Client: The target is a BON domain-containing protein from Sphingobacteriaceae. The structures and the binding outcomes discussed here are all a model's computations, not measurements.
Target sequence: MGLFDQVNKAVVNQQQQNNYGDVLKKAGINIPNLWVQDVDGTLTIAGTVPDMQTAEKAVAALKSQPGVVNVFNLLEMEDLTSKNIKMKVITQSSNLNIRKGPGTDYEIVGKAKHESQVQLIKKMYNDWYYVRTEDGVEGFSSANYLQGI
Starting binder, and so the first incumbent: EREREREREREKERVLKEIYKALEEVIEEIRELYRAGSLSEEELLNAKNALGFAAHKYVVEISKKGDKDLYKYLTEKLQAFFSQPYSEWKKALQ

Structure prediction before any mutation:
């Protein structure tokens, strides 16, 4: 319906990307593959960032611009696989659920053993990390139960 | 009062479900193209971003009647949806 029409007409405005790209660069933020659309002061932003803090800084910088009412954040976190970052499961005694999505309402697809290590793949919003367990299960887990080594 | 609040909750959920239904149709089309080898990884990312742009623009349009509660509800749910890997989108659309 209306959504199909919007997808078919989705066009990234090059001038908007240049203008908002300059705002971000002036704030010390470089976003490869930056996409920005401005609909009556409501922005949508996409691209790749190293972590949630960078995404939050980018959103804040855009929100500070005149005429910006809101920012819909589609920024994706960098894939960290090549950095081989390990984290320890710091649950009190239980194994840590690994889920299909970043929330407790998503299906559990596996578990990471108490005190085992997982590999950090991506940092996500809402304190959910995408990880790979020692036995090869990939999925989302709460960052509250993970500690950097 | 409580009945009116429950009616608003059901209406917001109904609107969200309609949006998810439309997303599923597009996602299946994107998935078919990707599995057939017709999309590079860059093109897949571009398609995901275009879908997010379209969804947000649609929410802005249907919320222009001044329903800030509806706008906030829908954008929060959609932002959570688009923050997950593409492979997990389909589950959220059930």
């Amino acid at each position: 319906m209306g959504l199909f029409d919007q997808v078919n007409k989705a066009v990234v405005n090059q001038q908007q990307q240049n203008n908002y790209g300059d705002v971000l660069k002036k704030a010390g933020i470089n976003i490869p593959n930056l996409w920005v659309q401005d609909v009556d002061g409501t922005l949508t932003i996409a691209g790749t960032v190293p972590d949630m803090q960078t995404a939050e800084k980018a959103v804040a910088a855009l929100k500070s611009q005149p005429g910006v009412v809101n920012v819909f954040n589609l920024l994706e976190m960098e894939d960290l696989t090549s950095k081989n970052i390990k984290m320890k499961v710091i649950t009190q005694s239980s194994n840590l659920n690994i889920r299909k999505g970043p929330g407790t309402d998503y299906e559990i697809v596996g578990k990471a053993k108490h005190e085992s290590q997982v590999q950090l793949i991506k940092k996500m919003y809402n304190d959910w990390y995408y990880v790979r367990t020692e036995d090869g299960v990939e999925g989302f887990s709460s960052a509250n139960y993970l500690q950097g080594i | 009062e409580r009945e009116r609040e429950r009616e608003r909750e059901r209406e917001k959920e109904r609107v969200l479900k309609e949006i998810y239904k439309a997303l599923e149709e597009v996602i299946e089309e994107i998935r078919e193209l990707y599995r057939a080898g017709s999309l590079s990884e860059e093109e897949l990312l571009n398609a995901k971003n275009a879908l997010g742009f379209a969804a947000h623009k649609y929410v802005v349009e249907i919320s222009k009647k001044g329903d800030k509660d509806l706008y906030k509800y829908l954008t929060e749910k959609l932002q959570a949806f688009f923050s997950q890997p593409y492979s997990e989108w389909k589950k959220a659309l059930q």
Round 1 swaps three binder residues together: K57R in helix 2, with Y71A and S83A in helix 3. How does it compare with the incumbent?

Consultant: With K57R, Y71A and S83A, predicted binding is weaker, so the incumbent stays. Before the swaps, Y71 lies against the target's T42 and N70 and hydrogen-bonds to N70. K57 only grazes Q6, Q37 and V39, and S83 has no steady target contact. The model doesn't settle on a reliable pose for the variant, so its new contacts are unknown. Alanine can't replace tyrosine's ring or its hydrogen bond, which is a plausible reason, but three swaps together leave the blame unassigned.

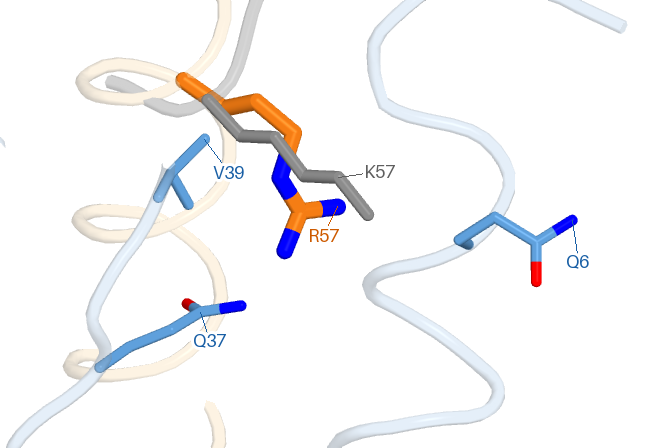
Close-up of K57R, with the old side chain in gray, the new one in orange and the target's Q6, Q37 and V39 in blue. Each close-up shows one of several predicted models, with close polar atoms joined by dashes; the discussion ignores those that don't recur across predictions.

Client: Round 2 has a single swap, H56R, in the middle of helix 2. What does arginine do there?

Consultant: H56R is expected to be a weaker binder than the incumbent, and it is dropped. H56 rests on the target's T42 and F72 and hydrogen-bonds to T44. The modelled placement of R56 is too uncertain to say which of these contacts survive. Arginine is longer and carries a full positive charge, so it probably fits this spot less well than histidine. As the only swap, it accounts for the whole predicted loss.

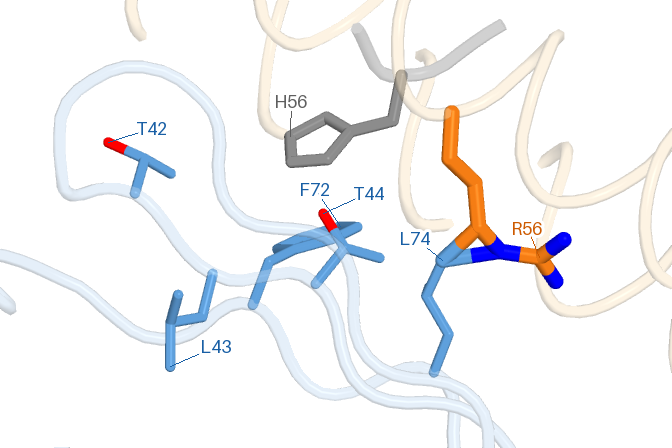
Close-up of H56R, with the target's T42, L43, T44, F72 and L74.

Client: Round 3 pairs L45V, near the start of helix 2, with Q79L in helix 3. Does the pair help or hurt?

Consultant: It hurts: L45V with Q79L is predicted to weaken binding, and the incumbent is unchanged. Q79 sits against the target's F72 and N73, and its side chain hydrogen-bonds to the backbone of N73. L45 has only a slight contact with E76. No dependable pose emerges for the variant, but leucine cannot form a side-chain hydrogen bond, so losing that bond to N73 is a likely factor. The part played by L45V can't be separated out.

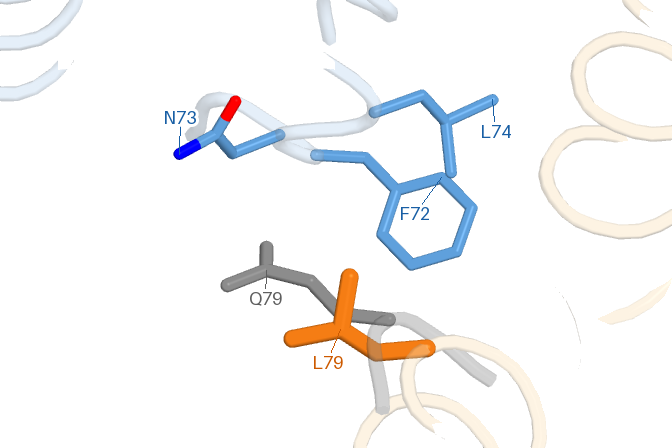
Close-up of Q79L, with the target's F72, N73 and L74.

Client: Round 4 combines L23F in helix 1 with L78E in helix 3. Where does that land?

Consultant: Below the incumbent: the L23F and L78E pair is expected to be a weaker binder, and neither swap is kept. L23 touches the target's L3, and L78 lies on F72. Both are contacts between nonpolar side chains. Glutamate brings a negative charge to the greasy face of F72, which may explain the loss. That remains a guess, because the variant's pose is unreliable and L23F changes at the same time.

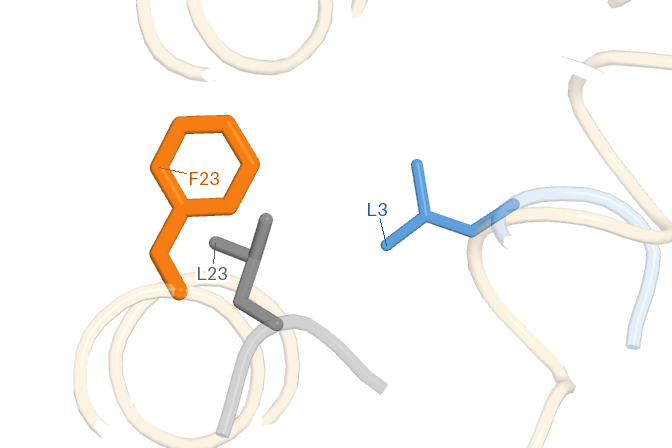
Close-up of L23F, with the variant laid onto the earlier design's pose, and the target's L3.

Client: Round 5 is A47L in helix 2 and A80G in helix 3. What is the prediction?

Consultant: Predicted binding is stronger with A47L and A80G, so both enter the incumbent. Neither position has a steady target contact before or after. The one recorded gain is elsewhere, where the binder's L51 now rests on the target's V7. The contacts at the swapped positions therefore don't explain the improvement, and the two swaps can't be credited separately.

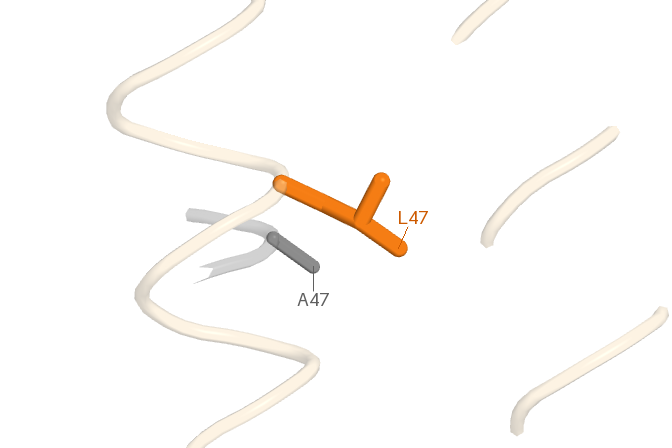
Close-up of A47L, where no target residue is close enough to be drawn.

Client: Round 6 starts from that new incumbent and makes three swaps: N46F and Y58T in helix 2, and T75W in helix 3. How does it fare?

Consultant: N46F, Y58T and T75W together are predicted to weaken binding by a large margin, and the incumbent stands. N46 lies against the target's W35, while Y58 and T75 make only light contact with Q6 and F72 respectively. The model offers no trustworthy pose for the triple variant. Phenylalanine and tryptophan are much bulkier than the residues they replace, so crowding is possible, but nothing here shows which swap does the damage.

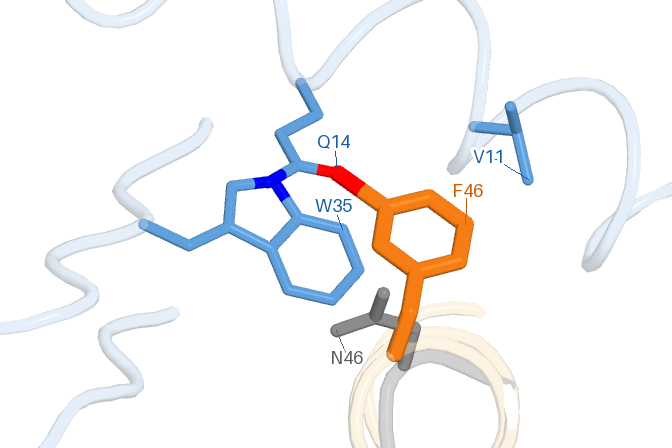
Close-up of N46F, with the target's V11, Q14 and W35.

Client: Round 7 places F53K and V60I in helix 2. Is the incumbent beaten?

Consultant: No. F53K with V60I is expected to be a much weaker binder, and the incumbent holds. F53 lies among the target's W35, T44, A46 and L74, and its backbone hydrogen-bonds to Q37. V60 touches T42. The variant has no reliable pose to compare. Lysine's charge probably suits the largely nonpolar surroundings of position 53 poorly, while V60I is a small change in size. Even so, the pair is only tested together.

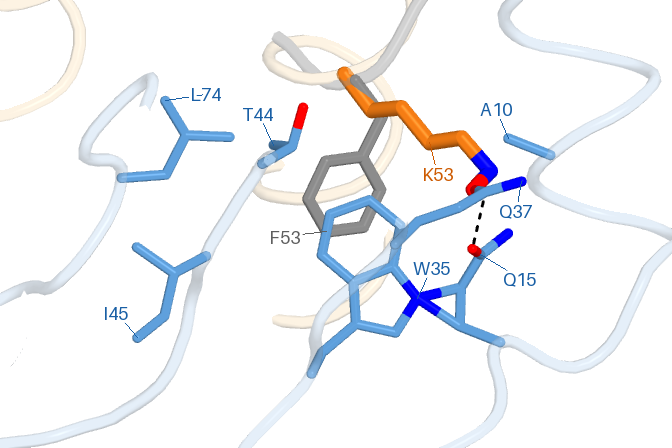
Close-up of F53K, with the target's A10, Q15, W35, Q37, T44, I45 and L74.

Client: Round 8 makes two swaps to valine: A55V in helix 2 and Y71V in helix 3. What happens?

Consultant: Predicted binding is much weaker with A55V and Y71V, so neither is adopted. Y71 again starts out against the target's T42 and N70, with a hydrogen bond to N70, while A55 just reaches L3. The pose of the variant is not dependable. Valine, like the alanine of round 1, lacks tyrosine's ring and hydroxyl, so the same inference fits both rounds. In each case, though, other swaps come along.

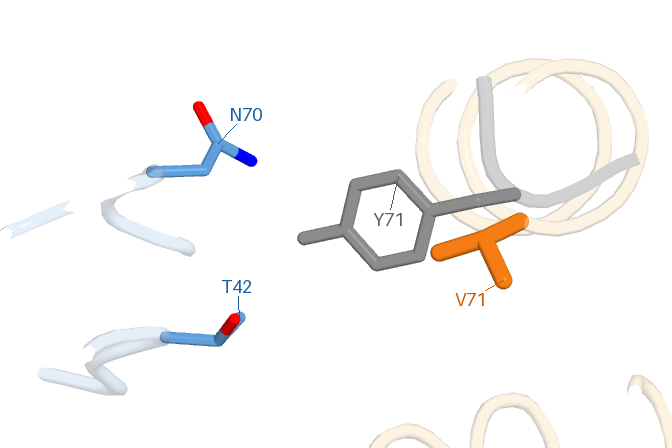
Close-up of Y71V, with the variant laid onto the earlier design's pose, and the target's T42 and N70.

Client: Round 9 puts aromatics at two positions: A22F in helix 1 and L78Y in helix 3. Better or worse than the incumbent?

Consultant: Much worse: A22F with L78Y is predicted to weaken binding heavily, and the incumbent is retained. A22 sits on the target's L3 and L78 on F72. What replaces those contacts is unclear, since the model is unsure of the pose. Both new side chains are larger, so a lack of room is a reasonable inference. At position 78, glutamate and tyrosine have now both appeared in losing pairs, never alone.

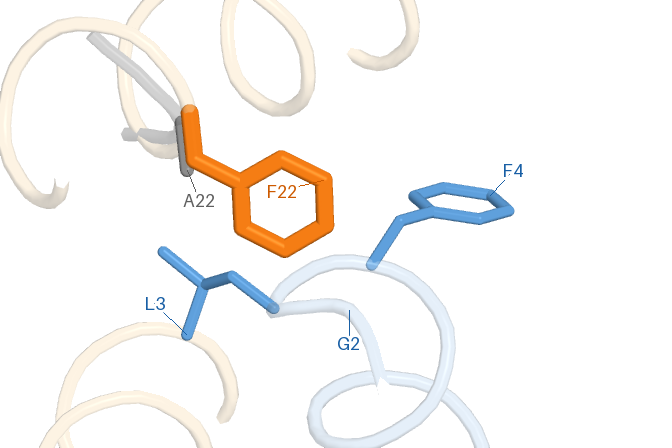
Close-up of A22F, with the variant laid onto the earlier design's pose, and the target's G2, L3 and F4.

Client: Round 10 returns to position 53 in helix 2, with F53A as the only swap. What does the small side chain do?

Consultant: F53A is predicted to strengthen binding, and A53 joins the incumbent. F53 has contacts with the target's W35, T44, A46 and L74. A53 keeps W35 and T44 and also lies against Q37. Elsewhere, H56 gains a hydrogen bond to the backbone of L43 and a contact with N70, and T75 now meets F72. There are losses too: Y71 gives up T42 and its hydrogen bond to N70, and L78 leaves F72. The smaller side chain may let its neighbors settle differently, which is an inference. The large ring, at least, isn't needed here.

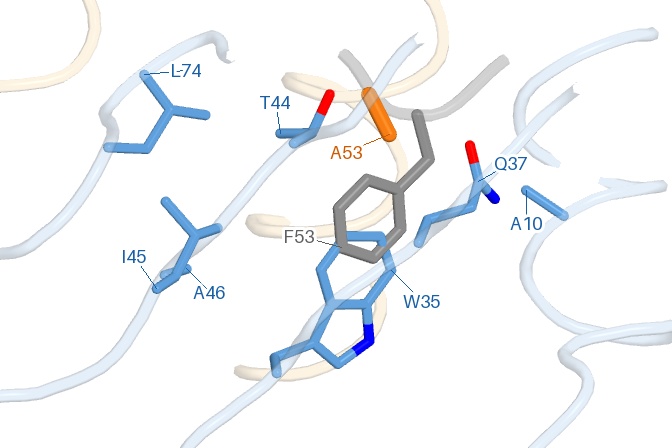
Close-up of F53A, with the target's A10, W35, Q37, T44, I45, A46 and L74.

Client: Round 11 has three swaps: N49R in helix 2, Q79R in helix 3, and Q84L in the loop that follows. What comes of them?

Consultant: With N49R, Q79R and Q84L, the design is expected to be a stronger binder, and all three are carried forward. R49 keeps N49's contacts with the target's W35 and A46 and adds a hydrogen bond to the backbone of N33. R79 keeps the hydrogen bond to the backbone of N73 and the contact with Y125, and now also lies along F72 and N73. L84 stays against F140, as Q84 did. Arginine's length and polarity plausibly help at 49 and 79, though the three swaps aren't separated.

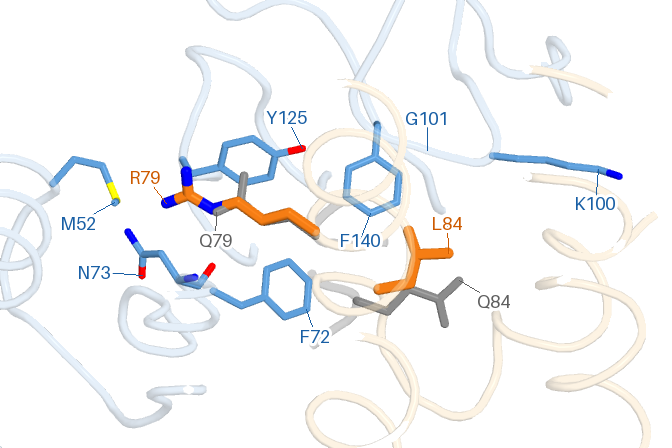
Close-up of Q79R and Q84L, with the target's M52, F72, N73, K100, G101, Y125 and F140.

Client: Round 12 swaps two more helix 2 residues, A54L and K57V. Does the incumbent change again?

Consultant: It does: predicted binding is stronger with A54L and K57V, and both stay. V57 now rests on the target's V39, where K57 had no steady contact. L54 still touches Q6 but no longer V7. Two other contacts disappear, L23 with L3 and L51 with V7. A nonpolar side chain facing V39 is a sensible match and may outweigh those losses, but the pair can't be split.

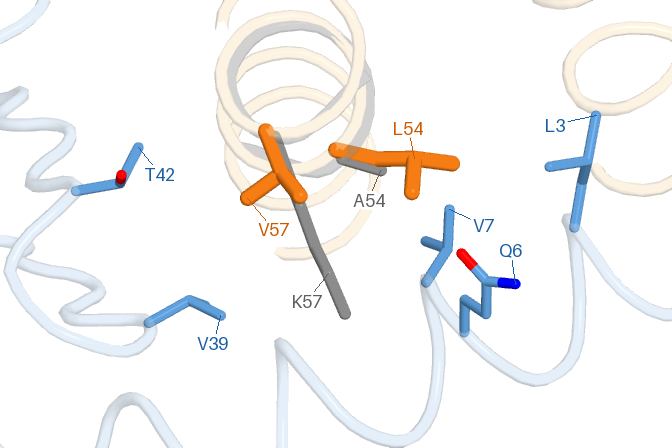
Close-up of A54L and K57V, with the target's L3, Q6, V7, V39 and T42.

Client: Round 13 is I62V, late in helix 2, with K91R in helix 4. What changes?

Consultant: Very little: I62V with K91R leaves predicted binding about the same, so the incumbent isn't replaced. Position 62 has no steady target contact with either residue. R91, unlike K91, reaches the target, forming a salt bridge with E107 while lying against K100. Since arginine and K100 are both positive, their repulsion may offset the attraction to E107.

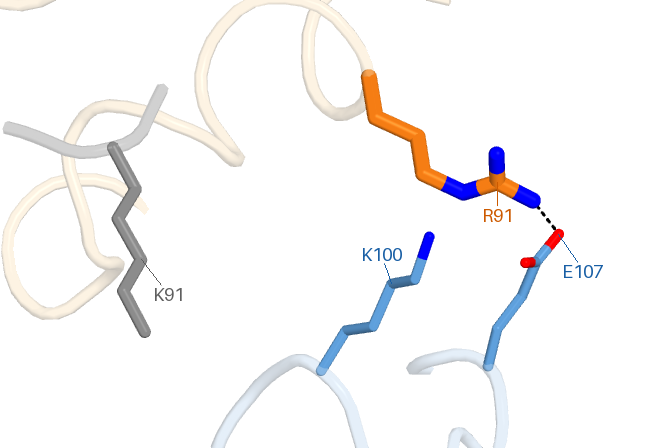
Close-up of K91R, with the old binder laid onto the new pose, and the target's K100 and E107.

Client: Round 14 keeps K91R but pairs it with S83A in helix 3. Same question.

Consultant: S83A with K91R is predicted to weaken binding, and the incumbent remains. S83 lightly touches the target's M124, Y125 and F140; A83 loses Y125. R91 has just a slight contact with K100, without the salt bridge to E107 seen in round 13. A50 gains a contact with V11, which evidently doesn't compensate. Losing serine's polar hydroxyl may matter, but this pair alone can't show it.

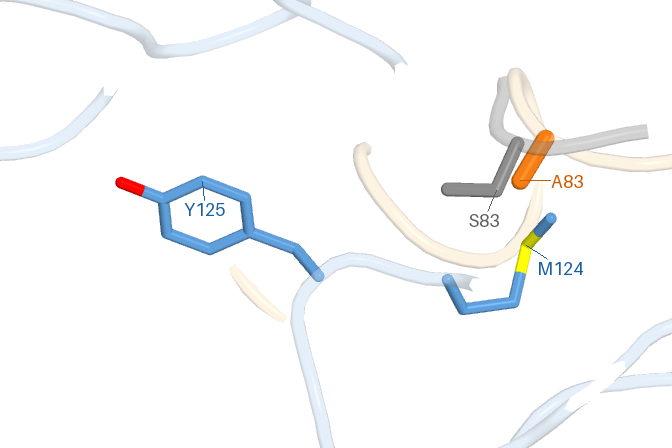
Close-up of S83A in the pair with K91R, with the target's M124 and Y125.

Client: Round 15 makes S83A on its own. What does the isolated swap show?

Consultant: On its own, S83A is still expected to be a weaker binder, so S83 stays in the incumbent. The contacts don't explain why: A83 sits more firmly against the target's Y125 than S83 does, and A50 again gains V11. What can be said is that the swap is unfavorable in the predictions without any help from K91R.

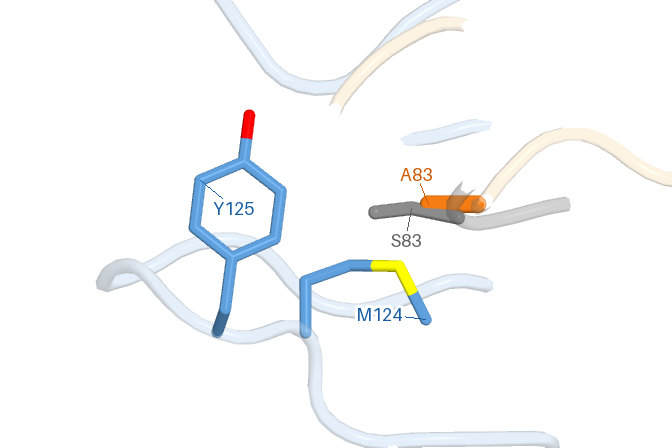
Close-up of S83A as a single swap, with the target's M124 and Y125.

Client: Which design is best overall, and what does it carry?

Consultant: The round 12 design is the best overall, and its predicted binding is much stronger than the starting binder's. It carries A47L, N49R, F53A, A54L, K57V, Q79R, A80G and Q84L.
Final binder: EREREREREREKERVLKEIYKALEEVIEEIRELYRAGSLSEEELLNLKRALGALAHVYVVEISKKGDKDLYKYLTEKLRGFFSLPYSEWKKALQ

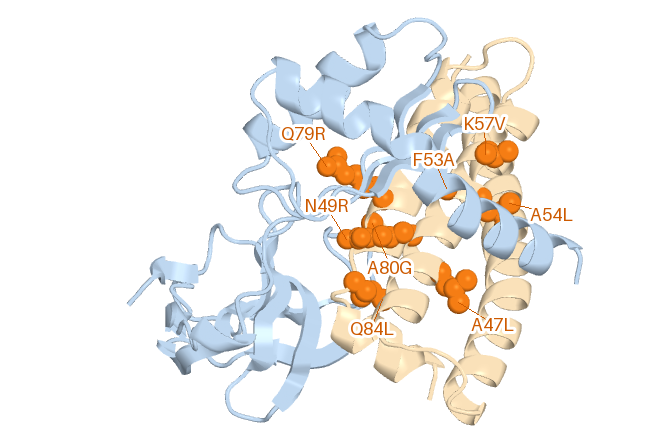
The whole final complex, with the target in pale blue, the binder in pale orange, and the side chains that differ from the start as orange spheres.

Client: So what does this target want from a binder?

Consultant: The predictions favor two binder helices, 2 and 3, laid over the target's strand residues from W35 to T44 and from N70 to N73.

In helix 2, H56 is central. It touches T42, N70, V71 and F72 and hydrogen-bonds to T44 and the backbone of L43, and arginine alone there is unfavorable. Position 53 favors a small alanine beside W35, Q37 and T44; lysine appears only in a heavily losing pair. Arginine at 49 suits W35, A46 and the backbone of N33, and a nonpolar residue at 57 suits V39, though both come from winning combinations.

In helix 3, position 79 favors a long polar side chain that can reach the backbone of N73. Arginine is in a winning set, leucine in a losing pair. Y71 is best kept, since alanine and valine both sit in losing combinations, and S83 is best kept too, on the evidence of a single swap. K77, which pairs with D105, and F82, which lies on L74, are never varied, so their importance is only suggested by their contacts.

The things to avoid are charge at 53, arginine at 56, and, more tentatively, glutamate or tyrosine at 78 and bulky aromatics at 22, 46 or 75.